Mutating a nanobody against bacterial orotate phosphoribosyltransferase

Target, orotate phosphoribosyltransferase: METREKQLLDLLFERSYEERDVILTSGKRSKYYIDGKQTTLHPKGATLVGELFYERIRASGVRVDAVGGPTLGADPIVTAITIASYLRRDPIPGFIIRKEPKKHGTMQWIEGVKSLFPGASVVLVEDVMTTGGSLLKAVRVVRELGYRVSLAGVLVDRLEGGREALEAESVPFFSLFTIEDLKNRGMDA

Starting nanobody (VHH): QVQLQESGGGLVQAGGSLRLSCAASAALSSFDVVGWYRQAPGKERAAAAAADKSGEEFAADSVKGRFTISRDNAKNTVYLQMNSLKPEDTAVYYCAAVNRREFNDWYWGQGTQVTVSS

Predicted starting complex, target first:
């Protein structure tokens, strides 16, 4: 029987990962493309993501009052975690961070604000991380609104400096997979 | 059904003090967290200060050392003592209470205006 991690990696490879090859006489390679939503919006993918993120969050030992992340890539992940936590009788409510505040009237960054309270410790998640810019912006928004960030986690880390950037802001970090996991899976195919 | 009623807002000069009160219609011990949010003009409502059941206190970085939360359980009242007030503290201040079982059940006051003149 395959592990849940192996099943999720296979699904990511099949649905979310593309290599773009231009084969010249020199043998040059192309860029790698990852669209995490093809997996996080898949019924099996959503189930595995929710379970594995939940377990990694709890294994970290950090205080977790809510889970959220920057829209849109985080949205299905956040929901999957909330469902997994409820089924485990250990509920973690969710929220969403907008890319831009609502421009009409009061600027509003957060959807699901009822999941939060003054001093809440939150975990921030994202589907695919490059430099960490999107998550860093989310960290700053959340802190400015009076909440604490105890941990960040991503489905796929592209290893482009995001981990280091988050840790420099005193945010512990994990990823379920890296770009190298996907490249290696492709070599086994 | 649970009601929270704020009082004590008003106009104050920079450097001054105000004390806000929030009277709850239920025992304060029935809430996991009781605290204060504030909403400055044109900004999203942000957490200012809170206390949980164990007495652990939280204050946002912008008000740490200047704002103190306290409670009188006999009167079901939460207080926010605001010292060394700055014009940036100008906002509507909302009392809020939360039960954190399976869902955060929120209860909000109507808000009280604090205006800090320079």
């Amino acid at each position: 029987m395959e592990t849940r991690e192996k099943q999720l990696l296979d699904l990511l490879f099949e649905r979310s990962y593309e290599e773009r090859d231009v084969i010249l006489t020199s043998g040059k390679r192309s860029k790698y493309y990852i669209d995490g939503k093809q997996t996080t919006l898949h019924p099996k993918g959503a189930t595995l993501v929710g379970e594995l993120f939940y377990e990694r969050i709890r294994a970290s030992g950090v205080r977790v009052d809510a889970v959220g992340g920057p829209t849109l890539g985080a949205d299905p992940i956040v929901t999957a975690i909330t469902i997994a936590s409820y089924l485990r009788r250990d509920p973690i409510p969710g929220f969403i961070i907008r890319k831009e505040p609502k421009k009409h009237g009061t600027m509003q960054w957060i959807e699901g604000v009822k999941s939060l309270f003054p001093g809440a410790s939150v975990v921030l998640v994202e589907d695919v991380m490059t430099t960490g810019g999107s998550l860093l912006k989310a960290v700053r928004v959340v802190r400015e609104l009076g909440y604490r960030v105890s941990l960040a986690g991503v489905l796929v880390d592209r290893l482009e400096g995001g981990r280091e950037a988050l840790e420099a802001e005193s945010v512990p970090f994990f990823s379920l997979f890296t770009i190298e996991d996907l490249k290696n899976r492709g070599m086994d195919a | 059904q649970v009601q929270l009623q704020e009082s004590g807002g008003g106009l104050v000069q920079a450097g001054g003090s105000l004390r806000l009160s929030c009277a709850a219609s239920a025992a304060l011990s029935s809430f996991d967290v009781v605290g204060w949010y504030r909403q400055a003009p044109g900004k999203e409502r942000a957490a200012a200060a809170a206390a949980d059941k164990s007495g652990e206190e939280f204050a946002a970085d912008s008000v740490k050392g200047r704002f103190t939360i306290s409670r009188d359980n006999a009167k079901n009242t939460v207080y926010l003592q605001m010292n060394s007030l700055k014009p940036e503290d100008t906002a509507v201040y909302y009392c809020a209470a939360v039960n954190r079982r399976e869902f955060n059940d929120w209860y909000w006051g109507q808000g009280t205006q604090v205006t800090v003149s320079s």

The site centred on a target loop carrying Leu116, Phe117, Pro118 and Gly119, flanked by Arg63, Asp65, Lys114, Ser115 and the stretch from Leu145 to Arg148. The starting nanobody met it with framework residues and all three complementarity-determining regions (CDRs). Residues are numbered sequentially along each chain, not by an antibody scheme.

All structures and outcomes here were predicted by a model, and none was measured. Each candidate was made from the parent sequence, meaning the best design up to that point, and compared with it.

1. On this prediction, Glu56Tyr with Glu102Thr would make binding weaker. In the parent, binder Glu56 in CDR2 only grazed target Arg63, and binder Glu102 in CDR3 only grazed target Tyr86 and Pro91. The candidate could not be placed confidently on the target. Removing an acid near an arginine may have cost some attraction, but the effects of the mutations could not be separated. Neither was kept.

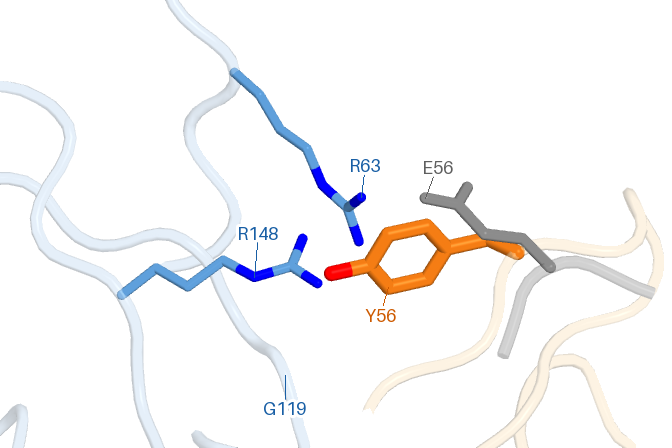
Glu56Tyr laid onto the parent's pose near target Arg63, Gly119 and Arg148, with the old side chain gray, the new one orange and target residues blue. Only one of the repeated predictions is pictured each time, with dashes for its possible hydrogen bonds; the text follows the consensus of the predictions, so the two can differ.

2. Asp52Trp with Phe103Tyr was predicted to render the binder more potent at binding the target. Neither original residue had a steady contact. In CDR2, the new Trp52 lay against target Arg63, Phe117 and Gly119, while Tyr103 in CDR3 just brushed target Tyr86. Binder Tyr37 also gained contact with target Phe117. A broad indole suits a surface made of an aromatic ring, a glycine and an arginine's long side chain, so Trp52 seemed the likelier contributor, though this candidate did not isolate it. Both mutations entered the parent sequence.

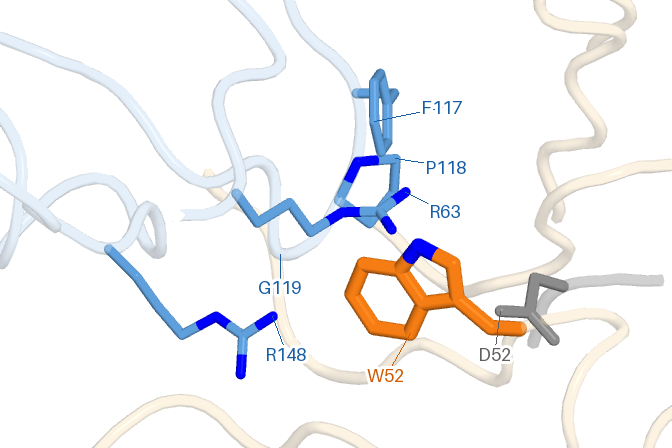
Asp52Trp with target Arg63, Phe117, Pro118, Gly119 and Arg148.

3. The Ala50Val candidate's predicted affinity sank far below that of the parent sequence. Binder Ala50 in CDR2 had rested its methyl group on target Pro118, and with valine there was no reliable pose. The likely reading was a close fit with no room for a branched side chain, even a hydrophobic one. Alanine stayed.

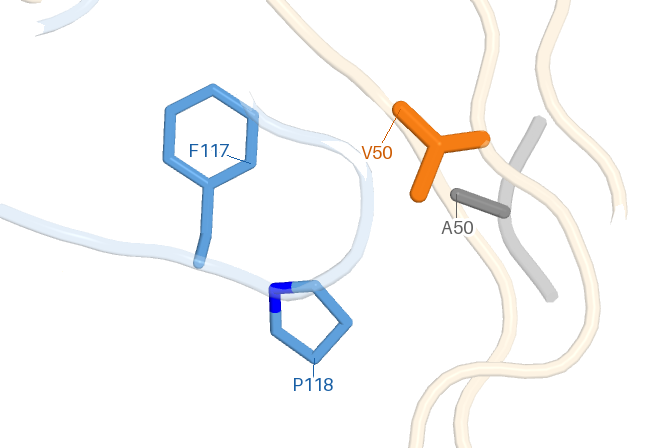
Ala50Val with target Phe117 and Pro118.

4. Per the model, Asn104Thr sharply lowered affinity for the target. Binder Asn104 in CDR3 had hydrogen-bonded to the backbone of target Lys114 and Ser115, whereas the candidate had no dependable docking arrangement. Threonine can also form hydrogen bonds, but its hydroxyl has less reach than an amide and may have been unable to meet the same backbone groups. The mutation was dropped.

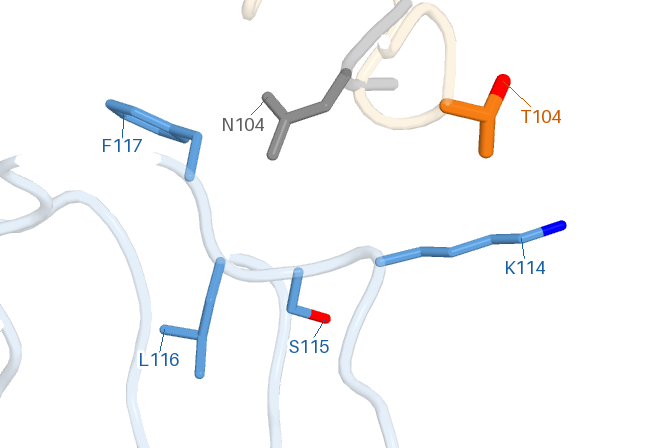
Asn104Thr with target Lys114, Ser115, Leu116 and Phe117.

5. What Phe58Val with Arg100Leu produced was weaker predicted binding. Binder Phe58 in CDR2 had covered target Gly119, Gly146 and Arg148, and the smaller valine no longer reached Gly146. In CDR3, Leu100 kept the arginine's contact with target Phe117 but lost its packing and salt bridge with target Asp65. Elsewhere, binder Ala47 gained target Tyr147, and binder Trp52 lost target Gly119. Either the reduced coverage or the missing charge could have hurt. The parent sequence was unchanged.

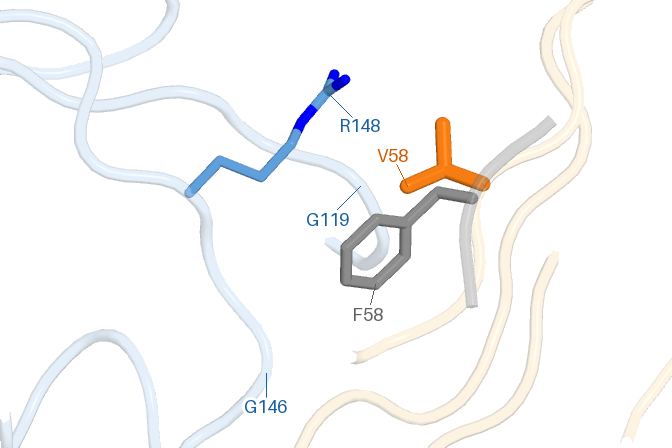
Phe58Val with target Gly119, Gly146 and Arg148.

6. On this prediction, Asn104Met would make binding much weaker. The model found no convincing pose once methionine replaced the residue that bonded to the backbone of target Lys114 and Ser115. Methionine has length but no hydrogen-bond donor in its side chain. Taken with the threonine result, this suggested that the position needed both the polarity and the shape of asparagine, which was retained.

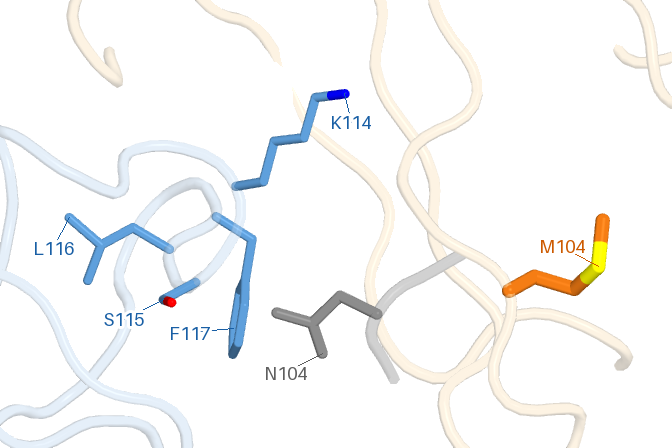
Asn104Met laid onto the parent's pose near target Lys114, Ser115, Leu116 and Phe117.

7. Arg100Gly was expected to render the binder far less potent than the parent sequence. Binder Arg100 had lain against target Asp65 and Phe117 and formed a salt bridge with the aspartate. The glycine candidate yielded no trustworthy complex. Glycine removed both the charge and the packing surface, and it may also have loosened CDR3, so the causes could not be told apart. It was discarded.

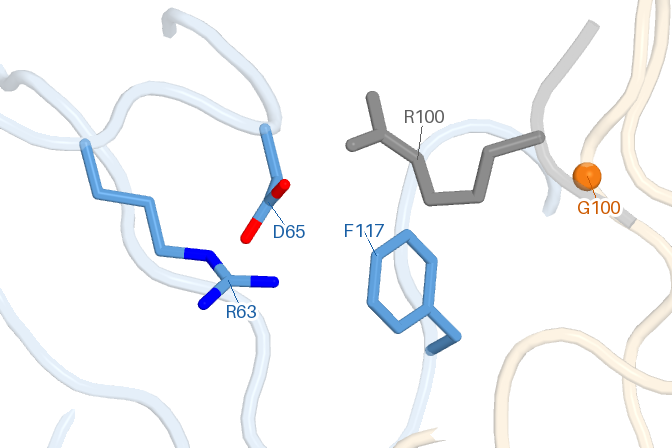
Arg100Gly with target Arg63, Asp65 and Phe117.

8. The Ala96Pro candidate's computed affinity fell well below the parent's. Binder Ala96, at the base of CDR3, had no steady target contact to lose, yet the candidate's placement became uncertain. The contacts therefore did not explain the result. Proline lacks a backbone amide hydrogen and restricts the chain, so it may have distorted the strand leading into the loop. It was not carried forward.

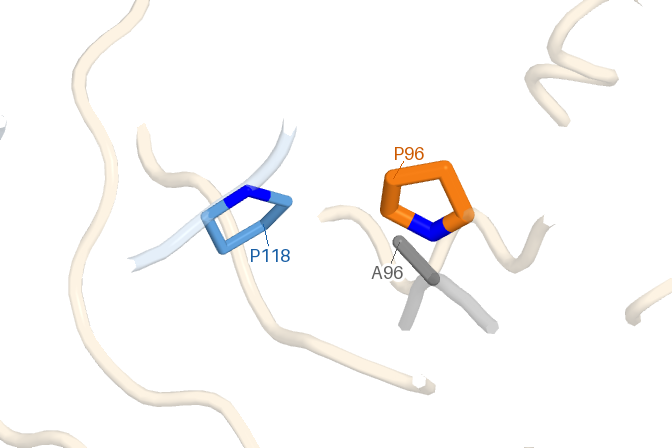
Ala96Pro with target Pro118.

9. Per the model, Ala50Gln greatly reduced affinity for the target. The snug contact between binder Ala50 and target Pro118 gave way to an unresolved pose. Glutamine is long and polar where valine is branched and hydrophobic, and their similar outcomes pointed to size as the shared problem. Alanine again stayed.

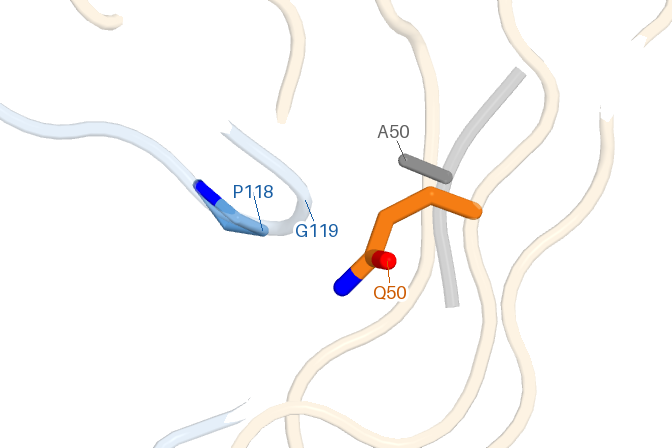
Ala50Gln with target Pro118 and Gly119.

10. What Arg100Tyr produced was much weaker modelled binding. No confident complex remained in which to look for the binder arginine's former contacts with target Asp65 and Phe117. A tyrosine ring could in principle sit against a phenylalanine, but it offers no positive charge to an aspartate. Bulk and a hydroxyl apparently could not stand in for arginine, and the mutation was set aside.

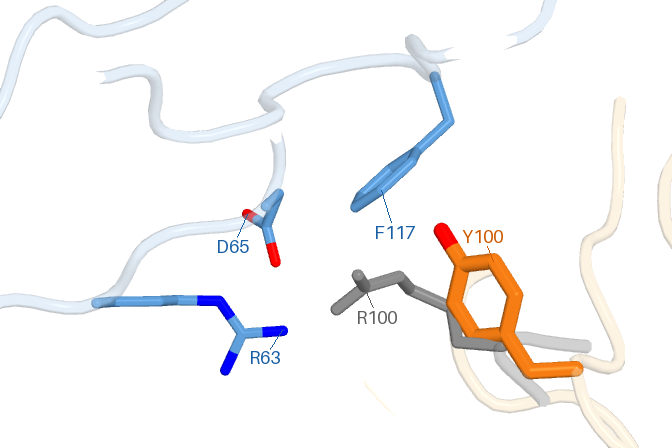
Arg100Tyr laid onto the parent's pose near target Arg63, Asp65 and Phe117.

11. On this prediction, Val98Ala with Arg100Asn would weaken binding severely. Both CDR3 residues had touched target Phe117, and the arginine had also paired with target Asp65. The candidate did not settle into a credible pose. Shortening both side chains probably uncovered part of the phenyl ring, and neutral asparagine could not form the salt bridge. The loss could not be assigned to either mutation alone, and neither was kept.

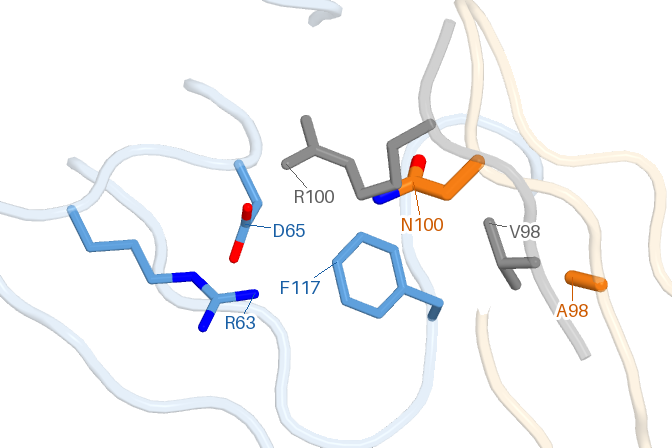
Arg100Asn and Val98Ala with target Arg63, Asp65 and Phe117.

12. Trp52Ile was predicted to render the binder less potent than the parent sequence. Where binder Trp52 had spanned target Arg63, Phe117 and Gly119, isoleucine made only glancing contact with Arg63. Hydrophobicity alone seemed insufficient without the reach and flat face of the indole. This supported a role for tryptophan in candidate 2, and it stayed.

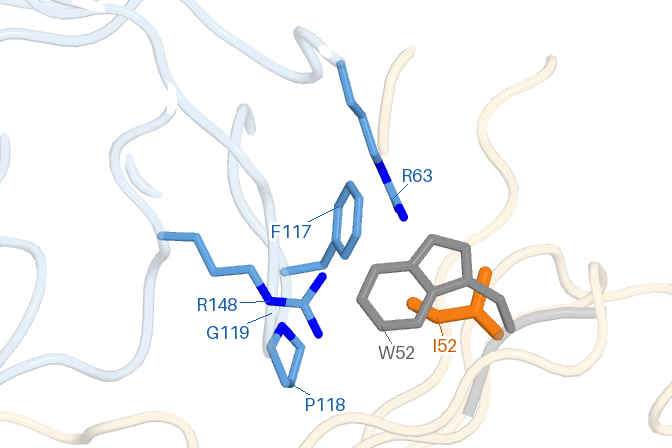
Trp52Ile with target Arg63, Phe117, Pro118, Gly119 and Arg148.

13. The Val98Arg candidate's predicted affinity dropped far below the parent's. Binder Val98 had made a compact nonpolar contact with target Phe117, and with arginine the model could not position the binder with confidence. Arginine can interact well with aromatic rings, but here its length and charge were probably hard to accommodate among the binder residues already gathered around that ring. Valine was retained.

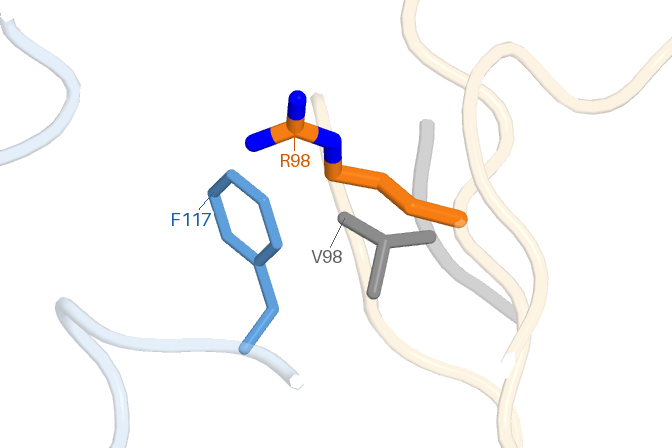
Val98Arg laid onto the parent's pose near target Phe117.

14. Per the model, Arg100Leu on its own steeply lowered affinity for the target. No reliable pose was found, and leucine could not have reproduced the salt bridge to target Asp65. The same mutation had been less damaging alongside Phe58Val in candidate 5, a difference the contacts did not explain. Still, every replacement tried at binder position 100 had removed the positive charge, and every such candidate had fared worse. Arginine stayed.

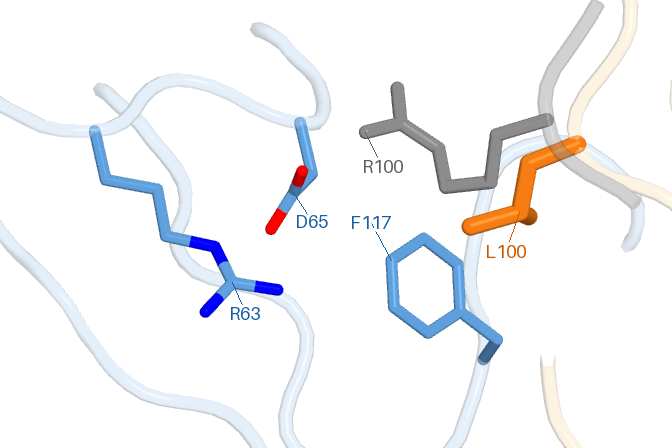
Arg100Leu with target Arg63, Asp65 and Phe117.

15. What Glu102Tyr produced was far weaker predicted binding. At this CDR3 position, glutamate and tyrosine alike only skimmed target Pro91. Nearby, binder Arg100 lost its packing against target Asp65. That hinted at an indirect effect on the loop, although so small a change in contacts hardly accounted for so large a drop. The mutation was dropped.

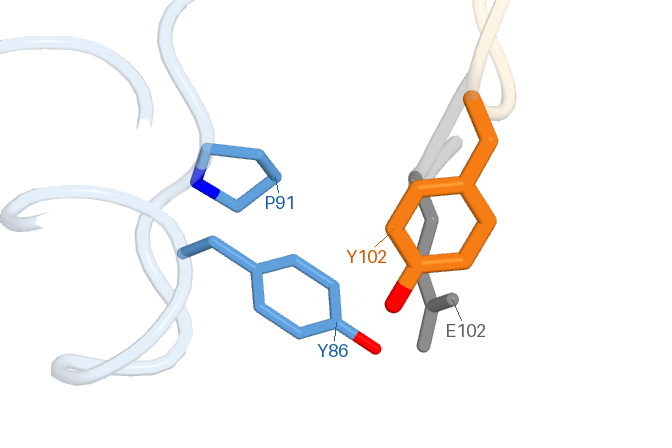
Glu102Tyr with target Tyr86 and Pro91.

16. On this prediction, Ala96Val would make binding stronger. Binder Ala96 had made no steady contact, but valine reached target Pro118, and binder Glu102 also came to rest against target Tyr86. The added methyl groups probably filled spare room beside the proline ring. Valine also suits a β-strand and, unlike the proline tried earlier, keeps the backbone amide hydrogen. The mutation joined the parent sequence.

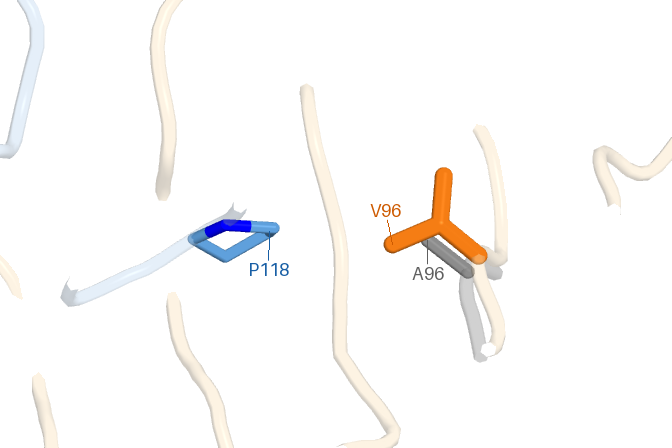
Ala96Val with target Pro118.

17. Trp106Gln was expected to render the binder more potent than the parent sequence. In the parent, binder Trp106 in CDR3 had leaned on target Lys114 and hydrogen-bonded to its backbone. Glutamine gave up the packing but bonded to the backbone of both target Lys114 and Leu116. Binder Asn104 gained a hydrogen bond to the target Asp65 backbone and contact with Phe117, and binder Tyr103 settled against target Tyr86. Binder Arg100 lost a hydrogen bond to the Asp65 backbone, and binder Glu102 lost its contact with Tyr86. A slim, flexible amide may have suited the exposed target backbone better than an indole, while letting CDR3 reseat. The mutation was carried forward.

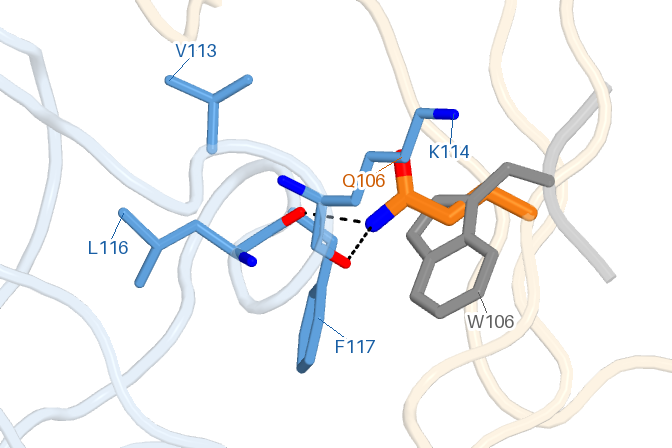
Trp106Gln with target Val113, Lys114, Leu116 and Phe117.

Candidate 17 was the best design overall. It carried Asp52Trp, Ala96Val, Phe103Tyr and Trp106Gln, had a confidently modelled interface, and was predicted to bind far better than the starting nanobody.

Final sequence: QVQLQESGGGLVQAGGSLRLSCAASAALSSFDVVGWYRQAPGKERAAAAAAWKSGEEFAADSVKGRFTISRDNAKNTVYLQMNSLKPEDTAVYYCVAVNRREYNDQYWGQGTQVTVSS

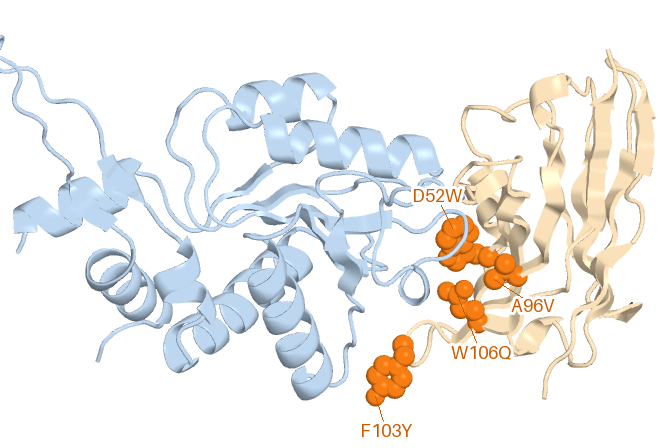
The whole final complex, with the target pale blue, the binder pale orange and the side chains that differ from the start shown as orange spheres.

The predictions favored close, mostly nonpolar coverage of target Phe117 and Pro118. On the binder, this meant a broad aromatic at 52, compact hydrophobic side chains at 96 and 98, and a side chain as small as alanine at 50. Binder Val33, Tyr37 and Phe58 completed that surface. Framework residues 44 to 47, which were never varied, held target Met107 to Trp109, Val113, Leu145 and Gly146, partly through backbone hydrogen bonds.

Around this core, the predictions favored well-matched polar partners: binder Arg100 for target Asp65, and the amides Asn104 and Gln106 for the target backbone from Lys114 to Leu116. In the final model, binder Glu56 also formed salt bridges with target Arg63 and Arg148, and binder Tyr103 met target Tyr86, though neither position was tested alone. The model disfavored extra bulk at 50, a smaller aliphatic residue at 52, proline at 96, arginine at 98, loss of the positive charge at 100, and threonine or methionine at 104. It also favored leaving Glu102 in place, even though that residue made little direct contact with the target.